A nanobody on the strand surface of ribosomal protein uS17c

The surface covered by this nanobody is built from several β-strands and the N-terminal segment of the target, small ribosomal subunit protein uS17c from Oomycota. It mixes aromatic and aliphatic side chains with lysines and arginines. Every structure and outcome here comes from prediction, and none has been measured.

Target sequence: MKPFFGKIVSNKMQKSVLVEVARIVKDPKYGKYYKKTKKFMAHDEENVCNIGDFVRLSPTRPLSKRKRWNVEEITRKAEV

Starting nanobody: QVQLVESGGGLVQPGGSLRLSCAASGSIDDTYAMGWYRQAPGKQRELVAHIDIRGITNYADSVKGRFTISRDNAKNTVYLQMNSLKPEDTAVYYCNEDYPYIEFGRLKWTPYYSSWGQGTQVTVSS

A model of the two together, with the target as the first chain:
């Protein structure tokens, strides 16, 4: 399973960001594809992520009830 | 991290053909999309051709009808067949894995890796 990838949609919390991850899922019955999104809380130790940045996430030990991901890399910075 | 290696470039005359290969070091079965990009000297990198997990392809207007992208998951390879080559196609060609995102309800794509390989040089000249 690949690491998750998504767009930062919130960075209001210290050392934490909310990442919207999109997926394309095949309908097992009819074989058609559909899109799903889900938001994940990720750790940003240096507070360097901004809303609109694209990031790759890696799994980590639970840092809190909902925070089980690290920001591994900012792959594309938001447009200024 | 899956490694991507571009090959198949070379020197051809206008009207000639080349087939580029993007070989992955691992499985591409669950890869959402693959894209071919190119960068001419002094210009920004641009998307040339794109194929997603659904089999849907997209092409830059400048290459429509001349280039064909395909993927062979069994060989972990993505191809770009380039026909009717023009001097304007001269560039270093790169591949990347693309990842989906939703913006205003629309499916869009962005490169998954921030680092790019060495690329493969395509030169079209008389």

Numbering runs sequentially along each chain, with no antibody scheme. At the outset, the nanobody's CDR1 and CDR2 meet at target I24, while its long CDR3 spreads across target F5, A22, K35 and F54. Each round edits the parent sequence, meaning the best design so far, and is judged against it.

Round 1 combines Y101F and Y112S in CDR3 and is predicted to be neutral. Binder F101 lies against target F54 as the tyrosine did, suggesting that the hydroxyl is dispensable. Binder S112 gives up a hydrogen bond to the target P3 backbone and packing on target F5 and R56, while neighbouring Y113 picks up target R76, perhaps in compensation. The parent sequence stays.

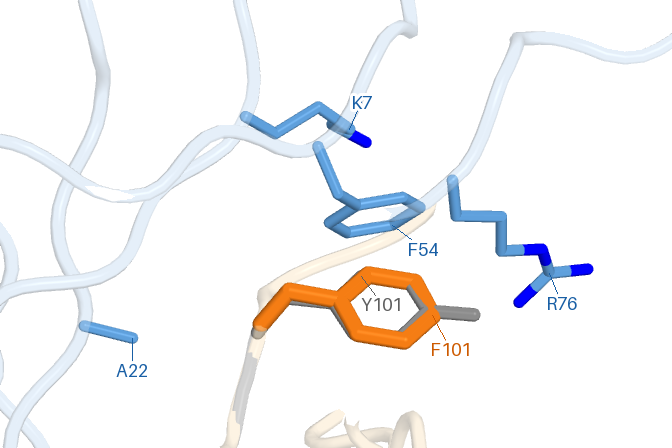
Y101F near target F54 and R76, with the old side chain gray, the new one orange and target residues blue. These views use one predicted model apiece and draw its polar contacts as dashes; a bond that most other predictions lack is treated as absent in the text.

Round 2 pairs I53Q in CDR2 with P100I in CDR3, and the variant ranks far lower. No reliable complex emerges. In the parent sequence, binder I53 touches target I24 and Y33, and binder P100 touches target A22 and I24. A polar amide may suit this nonpolar patch poorly, or the loop may need proline's rigidity.

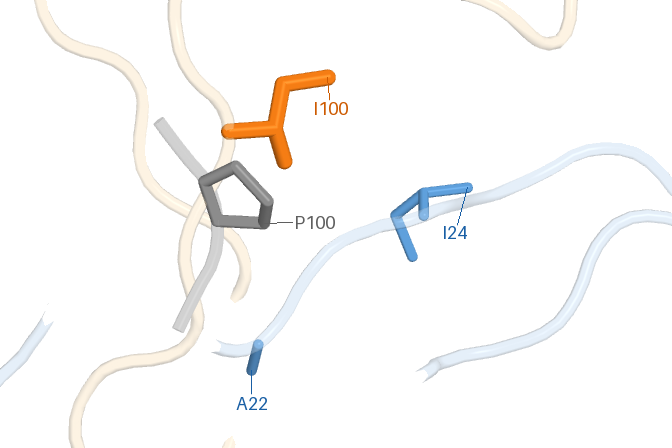
P100I beside target A22 and I24.

In round 3, the CDR3 edits L107I and T110V are predicted to be beneficial. Binder I107 settles against target I24 and K35, which leucine only grazed. Valine, similar in shape to threonine but nonpolar, trades a hydrogen bond to target R76 for packing against it and keeps target F5 and F54. Binder I102 also gains target A22. Better nonpolar fit is a plausible cause, though neither edit is tested alone. Both enter the parent sequence.

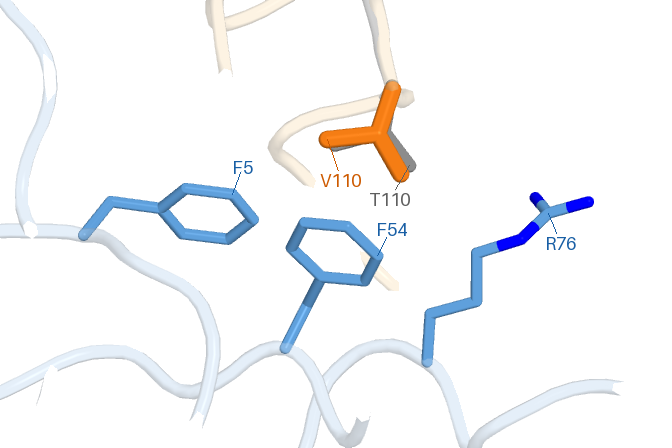
T110V with target F5, F54 and R76.

Round 4, with D30Y in CDR1 and P100I, gives a much poorer predicted binder whose placement is uncertain. Binder D30 only brushes target K2, so suspicion falls more on losing the proline that sits against target A22 and I24.

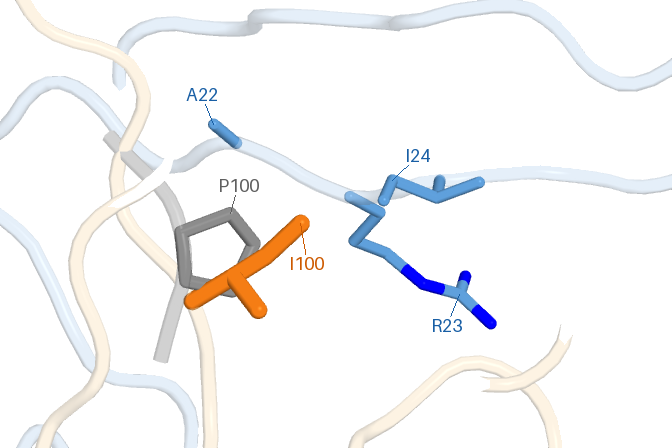
P100I with target A22, R23 and I24.

Y32F in CDR1 and R54W in CDR2, tried in round 5, are predicted to be strongly deleterious. The model finds no dependable binding mode. Binder Y32 normally rests on target R23 and I24, and binder R54 on target I24 and Y33. Either the missing hydroxyl or the exchange of a flexible, charged chain for a bulky indole could be responsible.

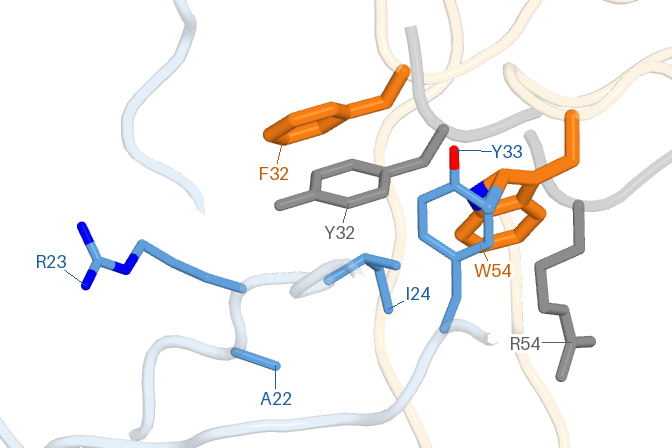
R54W and Y32F near target R23, I24 and Y33.

Round 6 introduces I102L and G105R in CDR3, and the variant is predicted to bind far worse. It cannot be docked with confidence. Binder I102 had fitted against target A22, K35 and T37, and the backbone of binder G105 had hydrogen-bonded to target K35. Leucine branches differently, while arginine restricts the backbone and brings positive charge near a lysine; either might unsettle the loop.

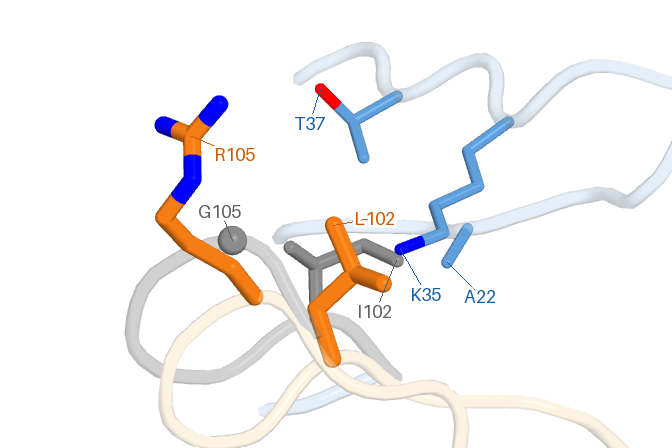
I102L and G105R near target A22, K35 and T37.

Round 7 makes D30Y and Y32L in CDR1 and ranks much lower. Binder Y30 finds no lasting partner, and L32 merely skims target K2, where tyrosine covered target R23 and I24. Binder T31 picks up target R23, but binder P100 loses target I24. The aromatic ring at position 32 may therefore help seat CDR3 as well as its own loop.

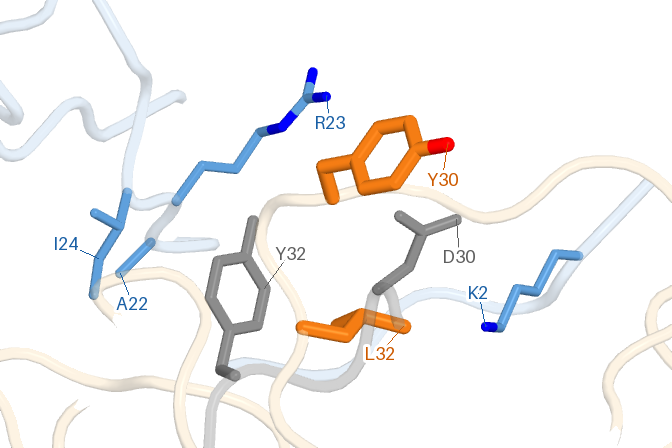
Y32L and D30Y near target K2, R23 and I24.

In round 8, P100V and I107L produce a far poorer predicted binder. The complex is too uncertain to read. Leucine at binder position 107 was compatible with docking in the starting design, so the likelier cause is replacing the proline at target A22 and I24, even with a similarly sized residue.

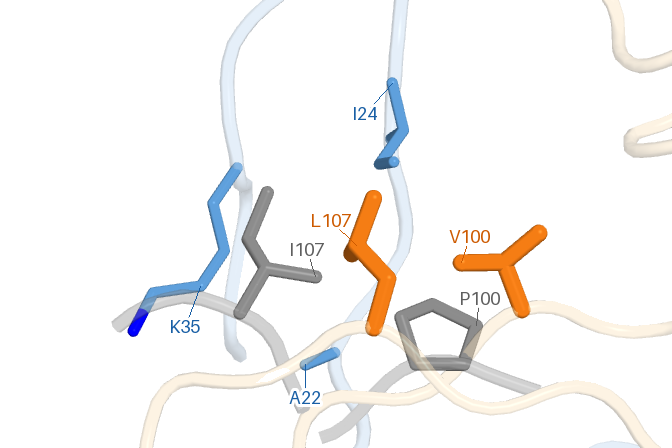
P100V and I107L with target A22, I24 and K35.

Round 9 tests Y32D with V110P, a pair predicted to be highly deleterious. No convincing arrangement results. Aspartate could attract target R23 but lacks a ring to cover target I24, and proline may distort the backbone that presents binder V110 to target F5 and F54.

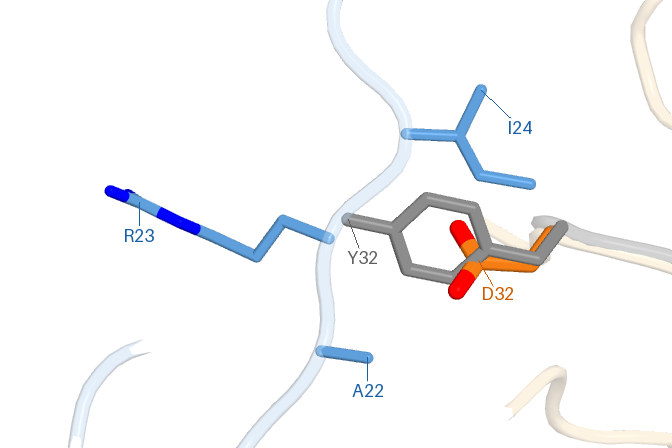
Y32D near target R23 and I24, with the variant superposed on the earlier design's pose.

With Y99I and S114Y in CDR3, round 10 is predicted to bind much worse. Binder I99 still touches target F5 but lacks the tyrosine's hydrogen bond to the target A22 backbone. Binder Y114 leans on target E73, where serine hydrogen-bonded to it and touched target T75. Binder V110 also loses target F5. The lost hydrogen bonds and looser packing may both contribute.

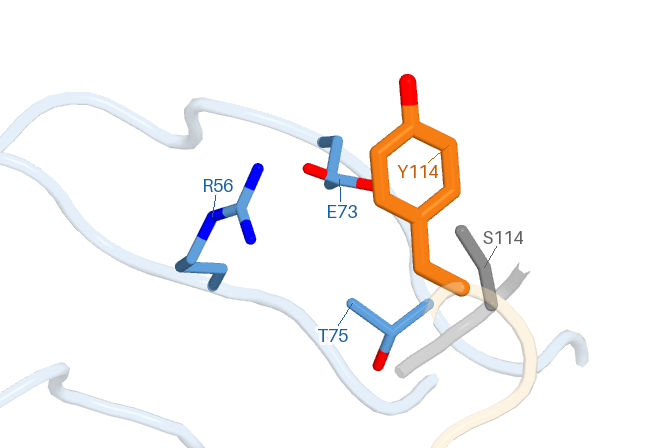
S114Y with target R56, E73 and T75.

Round 11 joins P100I to I107V and ranks far below the parent sequence. Its docking is unresolved. Valine shortens the side chain that reaches target I24 and K35, but every replacement of binder P100 has ended this way, whatever the accompanying edit. That pattern suggests the proline shapes CDR3.

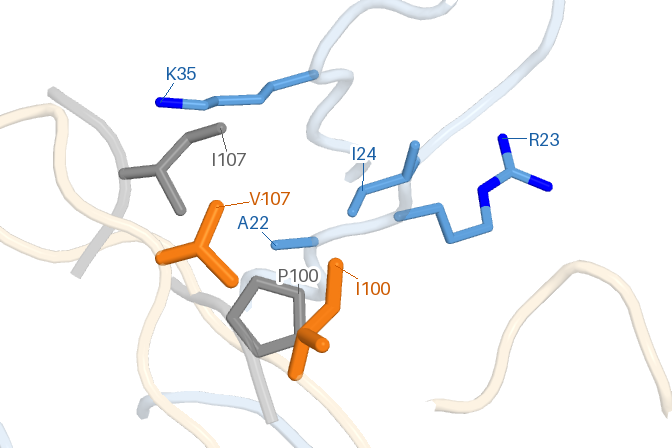
P100I and I107V near target A22, I24 and K35.

The CDR3 edits of round 12, Y101V and R106D, are predicted to be strongly deleterious. Binder V101 still meets target F54, though with less surface than a ring offers. Binder D106 forms no stable contact with target K35, which arginine only grazed, despite the now complementary charge. Binder V110 loses target R76, and binder K108 comes close to that arginine, a possible source of repulsion.

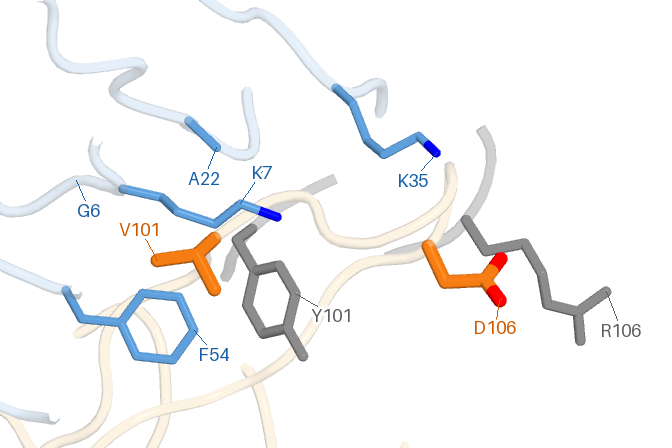
Y101V and R106D near target K35 and F54.

Round 13 brings Y99W and P111L into CDR3, and the variant is predicted to bind better. Binder W99 keeps the tyrosine's contact with target F5 and hydrogen bond to the target A22 backbone. It adds packing on target K2 and F4 and a hydrogen bond to the target F5 backbone. Binder L111, like the proline, makes only glancing contact. The broad indole is the likelier contributor, although a freer backbone at 111 could matter too. Both edits join the parent sequence.

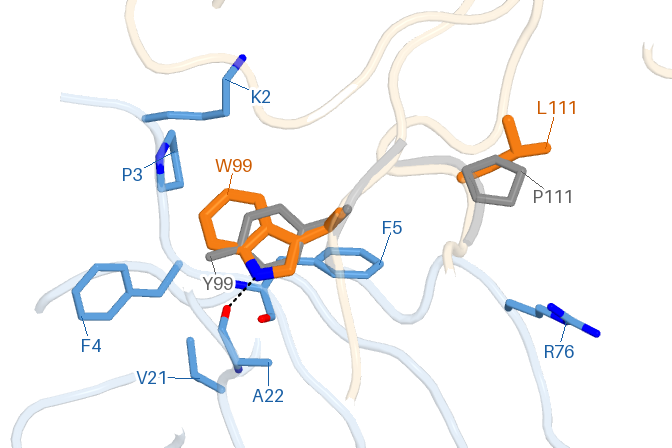
Y99W and P111L with target K2, F4, F5, A22 and R76.

V110D and Y112K, in round 14, make a much poorer predicted binder. No trustworthy complex forms. Aspartate puts a charge where valine lay against target F5 and F54, probably at a high cost in desolvation. Lysine replaces a ring packed on target K2, F5 and R56, and may be repelled by the two basic residues.

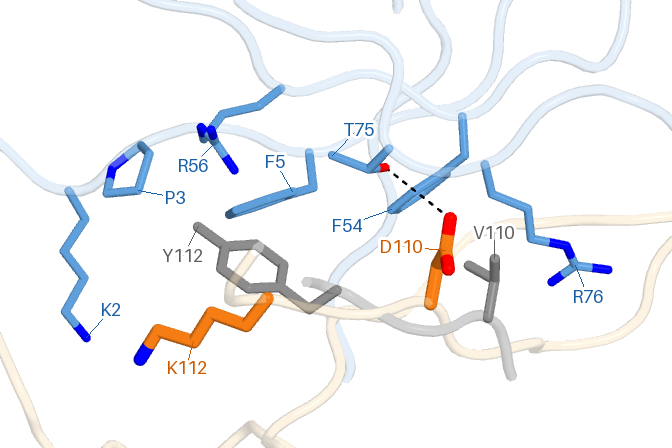
Y112K and V110D near target K2, F5, F54 and R56.

Round 15 combines Y32D with R54G and ranks far lower. The nanobody has no well-supported position. Both edits remove large side chains from target I24, plausibly leaving too little surface to anchor CDR1 and CDR2.

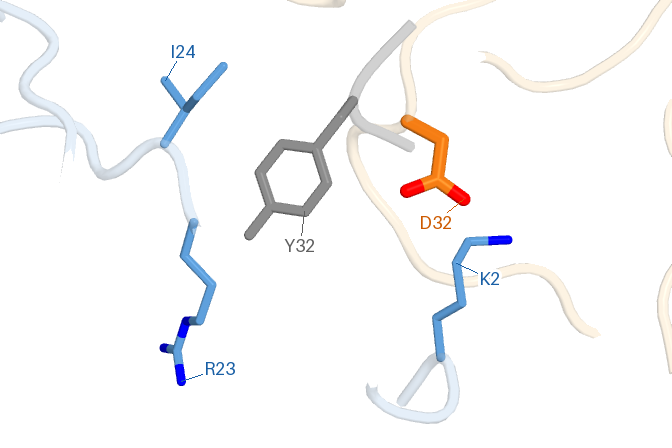
Y32D near target R23 and I24, with the variant overlaid on the earlier design's pose.

In round 16, I53F and R54G are predicted to bind far worse, with no credible docking. Both original CDR2 residues rest on target I24 and Y33. A larger ring at binder position 53 apparently cannot make up for the missing arginine, and may itself fit poorly.

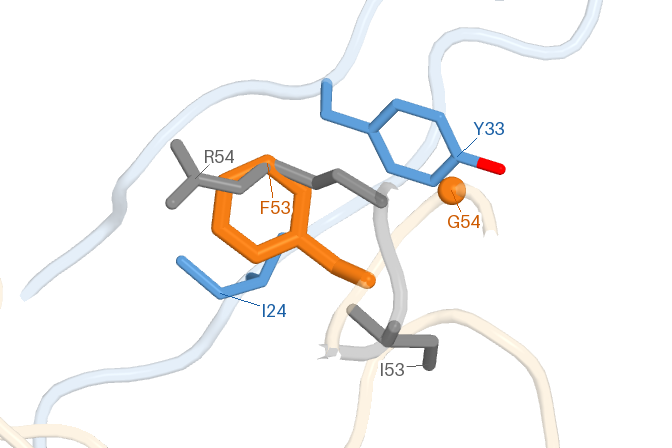
I53F and R54G beside target I24 and Y33.

Round 17 applies R54G and R106G, which are predicted to be severely deleterious. The binding mode is again undetermined. Binder R106 hardly reaches target K35, so losing binder R54 from target I24 and Y33 is the more direct explanation, although added glycines could also loosen both loops.

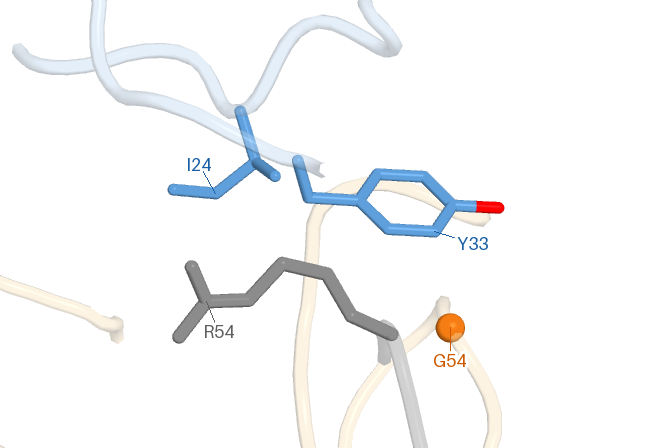
R54G beside target I24 and Y33.

Round 18, with V110A and Y112F, ranks lower. Binder A110 keeps target F5 and F54 but no longer reaches target R76. Binder F112 retains target F5 and R56, including a backbone hydrogen bond to the latter, but loses target K2 and the hydrogen bond to the target P3 backbone. Since serine at 112 was tolerated in round 1, the smaller residue at 110 may matter more, though the parent sequence has since changed.

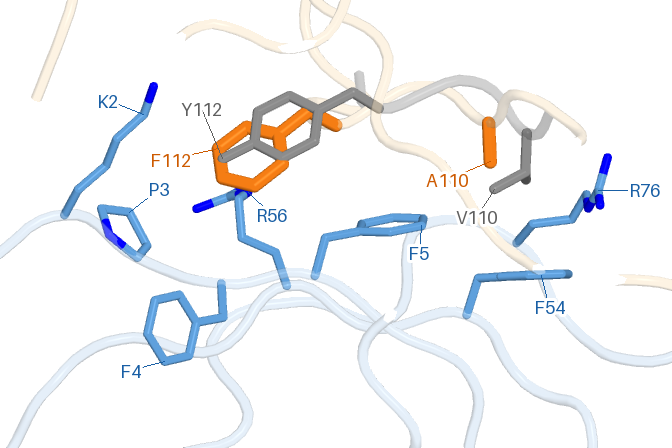
Y112F and V110A with target P3, F5, F54, R56 and R76.

The best design is that of round 13, carrying Y99W, L107I, T110V and P111L. It ranks far higher than the starting nanobody, and its interface is predicted with moderate confidence.

Final nanobody: QVQLVESGGGLVQPGGSLRLSCAASGSIDDTYAMGWYRQAPGKQRELVAHIDIRGITNYADSVKGRFTISRDNAKNTVYLQMNSLKPEDTAVYYCNEDWPYIEFGRIKWVLYYSSWGQGTQVTVSS

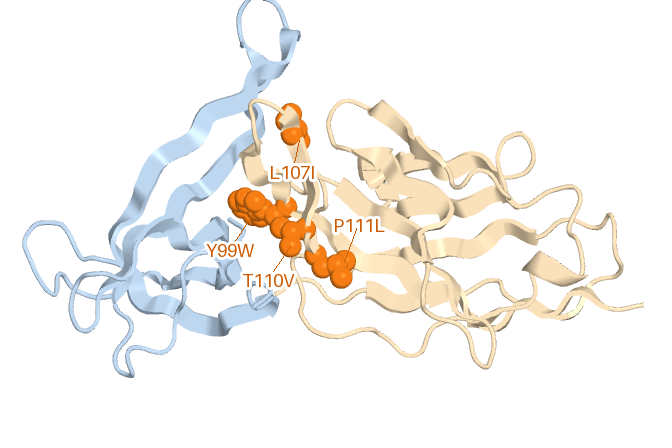
The whole final complex, with the target pale blue, the binder pale orange and side chains that differ from the start as orange spheres.

The predictions favor close coverage of two largely nonpolar patches, although paired edits leave each position's share uncertain. Around target I24 and Y33, they favor binder Y32, I53 and R54, together with proline at 100 and isoleucine at 107. Binder I102 and G105 extend this contact to target K35. Around target F5 and F54, they favor tryptophan at 99, able both to pack and to hydrogen-bond to backbone, an aromatic ring at 101 and a compact nonpolar valine at 110. Binder position 112 appears more tolerant. At the edges, binder E97 forms a salt bridge with target K2, and binder S114 hydrogen-bonds to target E73.

The predictions argue against replacing binder P100, Y32 or R54, shrinking the side chains at 99, 101 or 110, or placing charge against the target's phenylalanines. Although this surface is rich in basic residues, no variant with an added aspartate ranks higher; well-fitted packing and hydrogen bonds to the target backbone appear to count for more.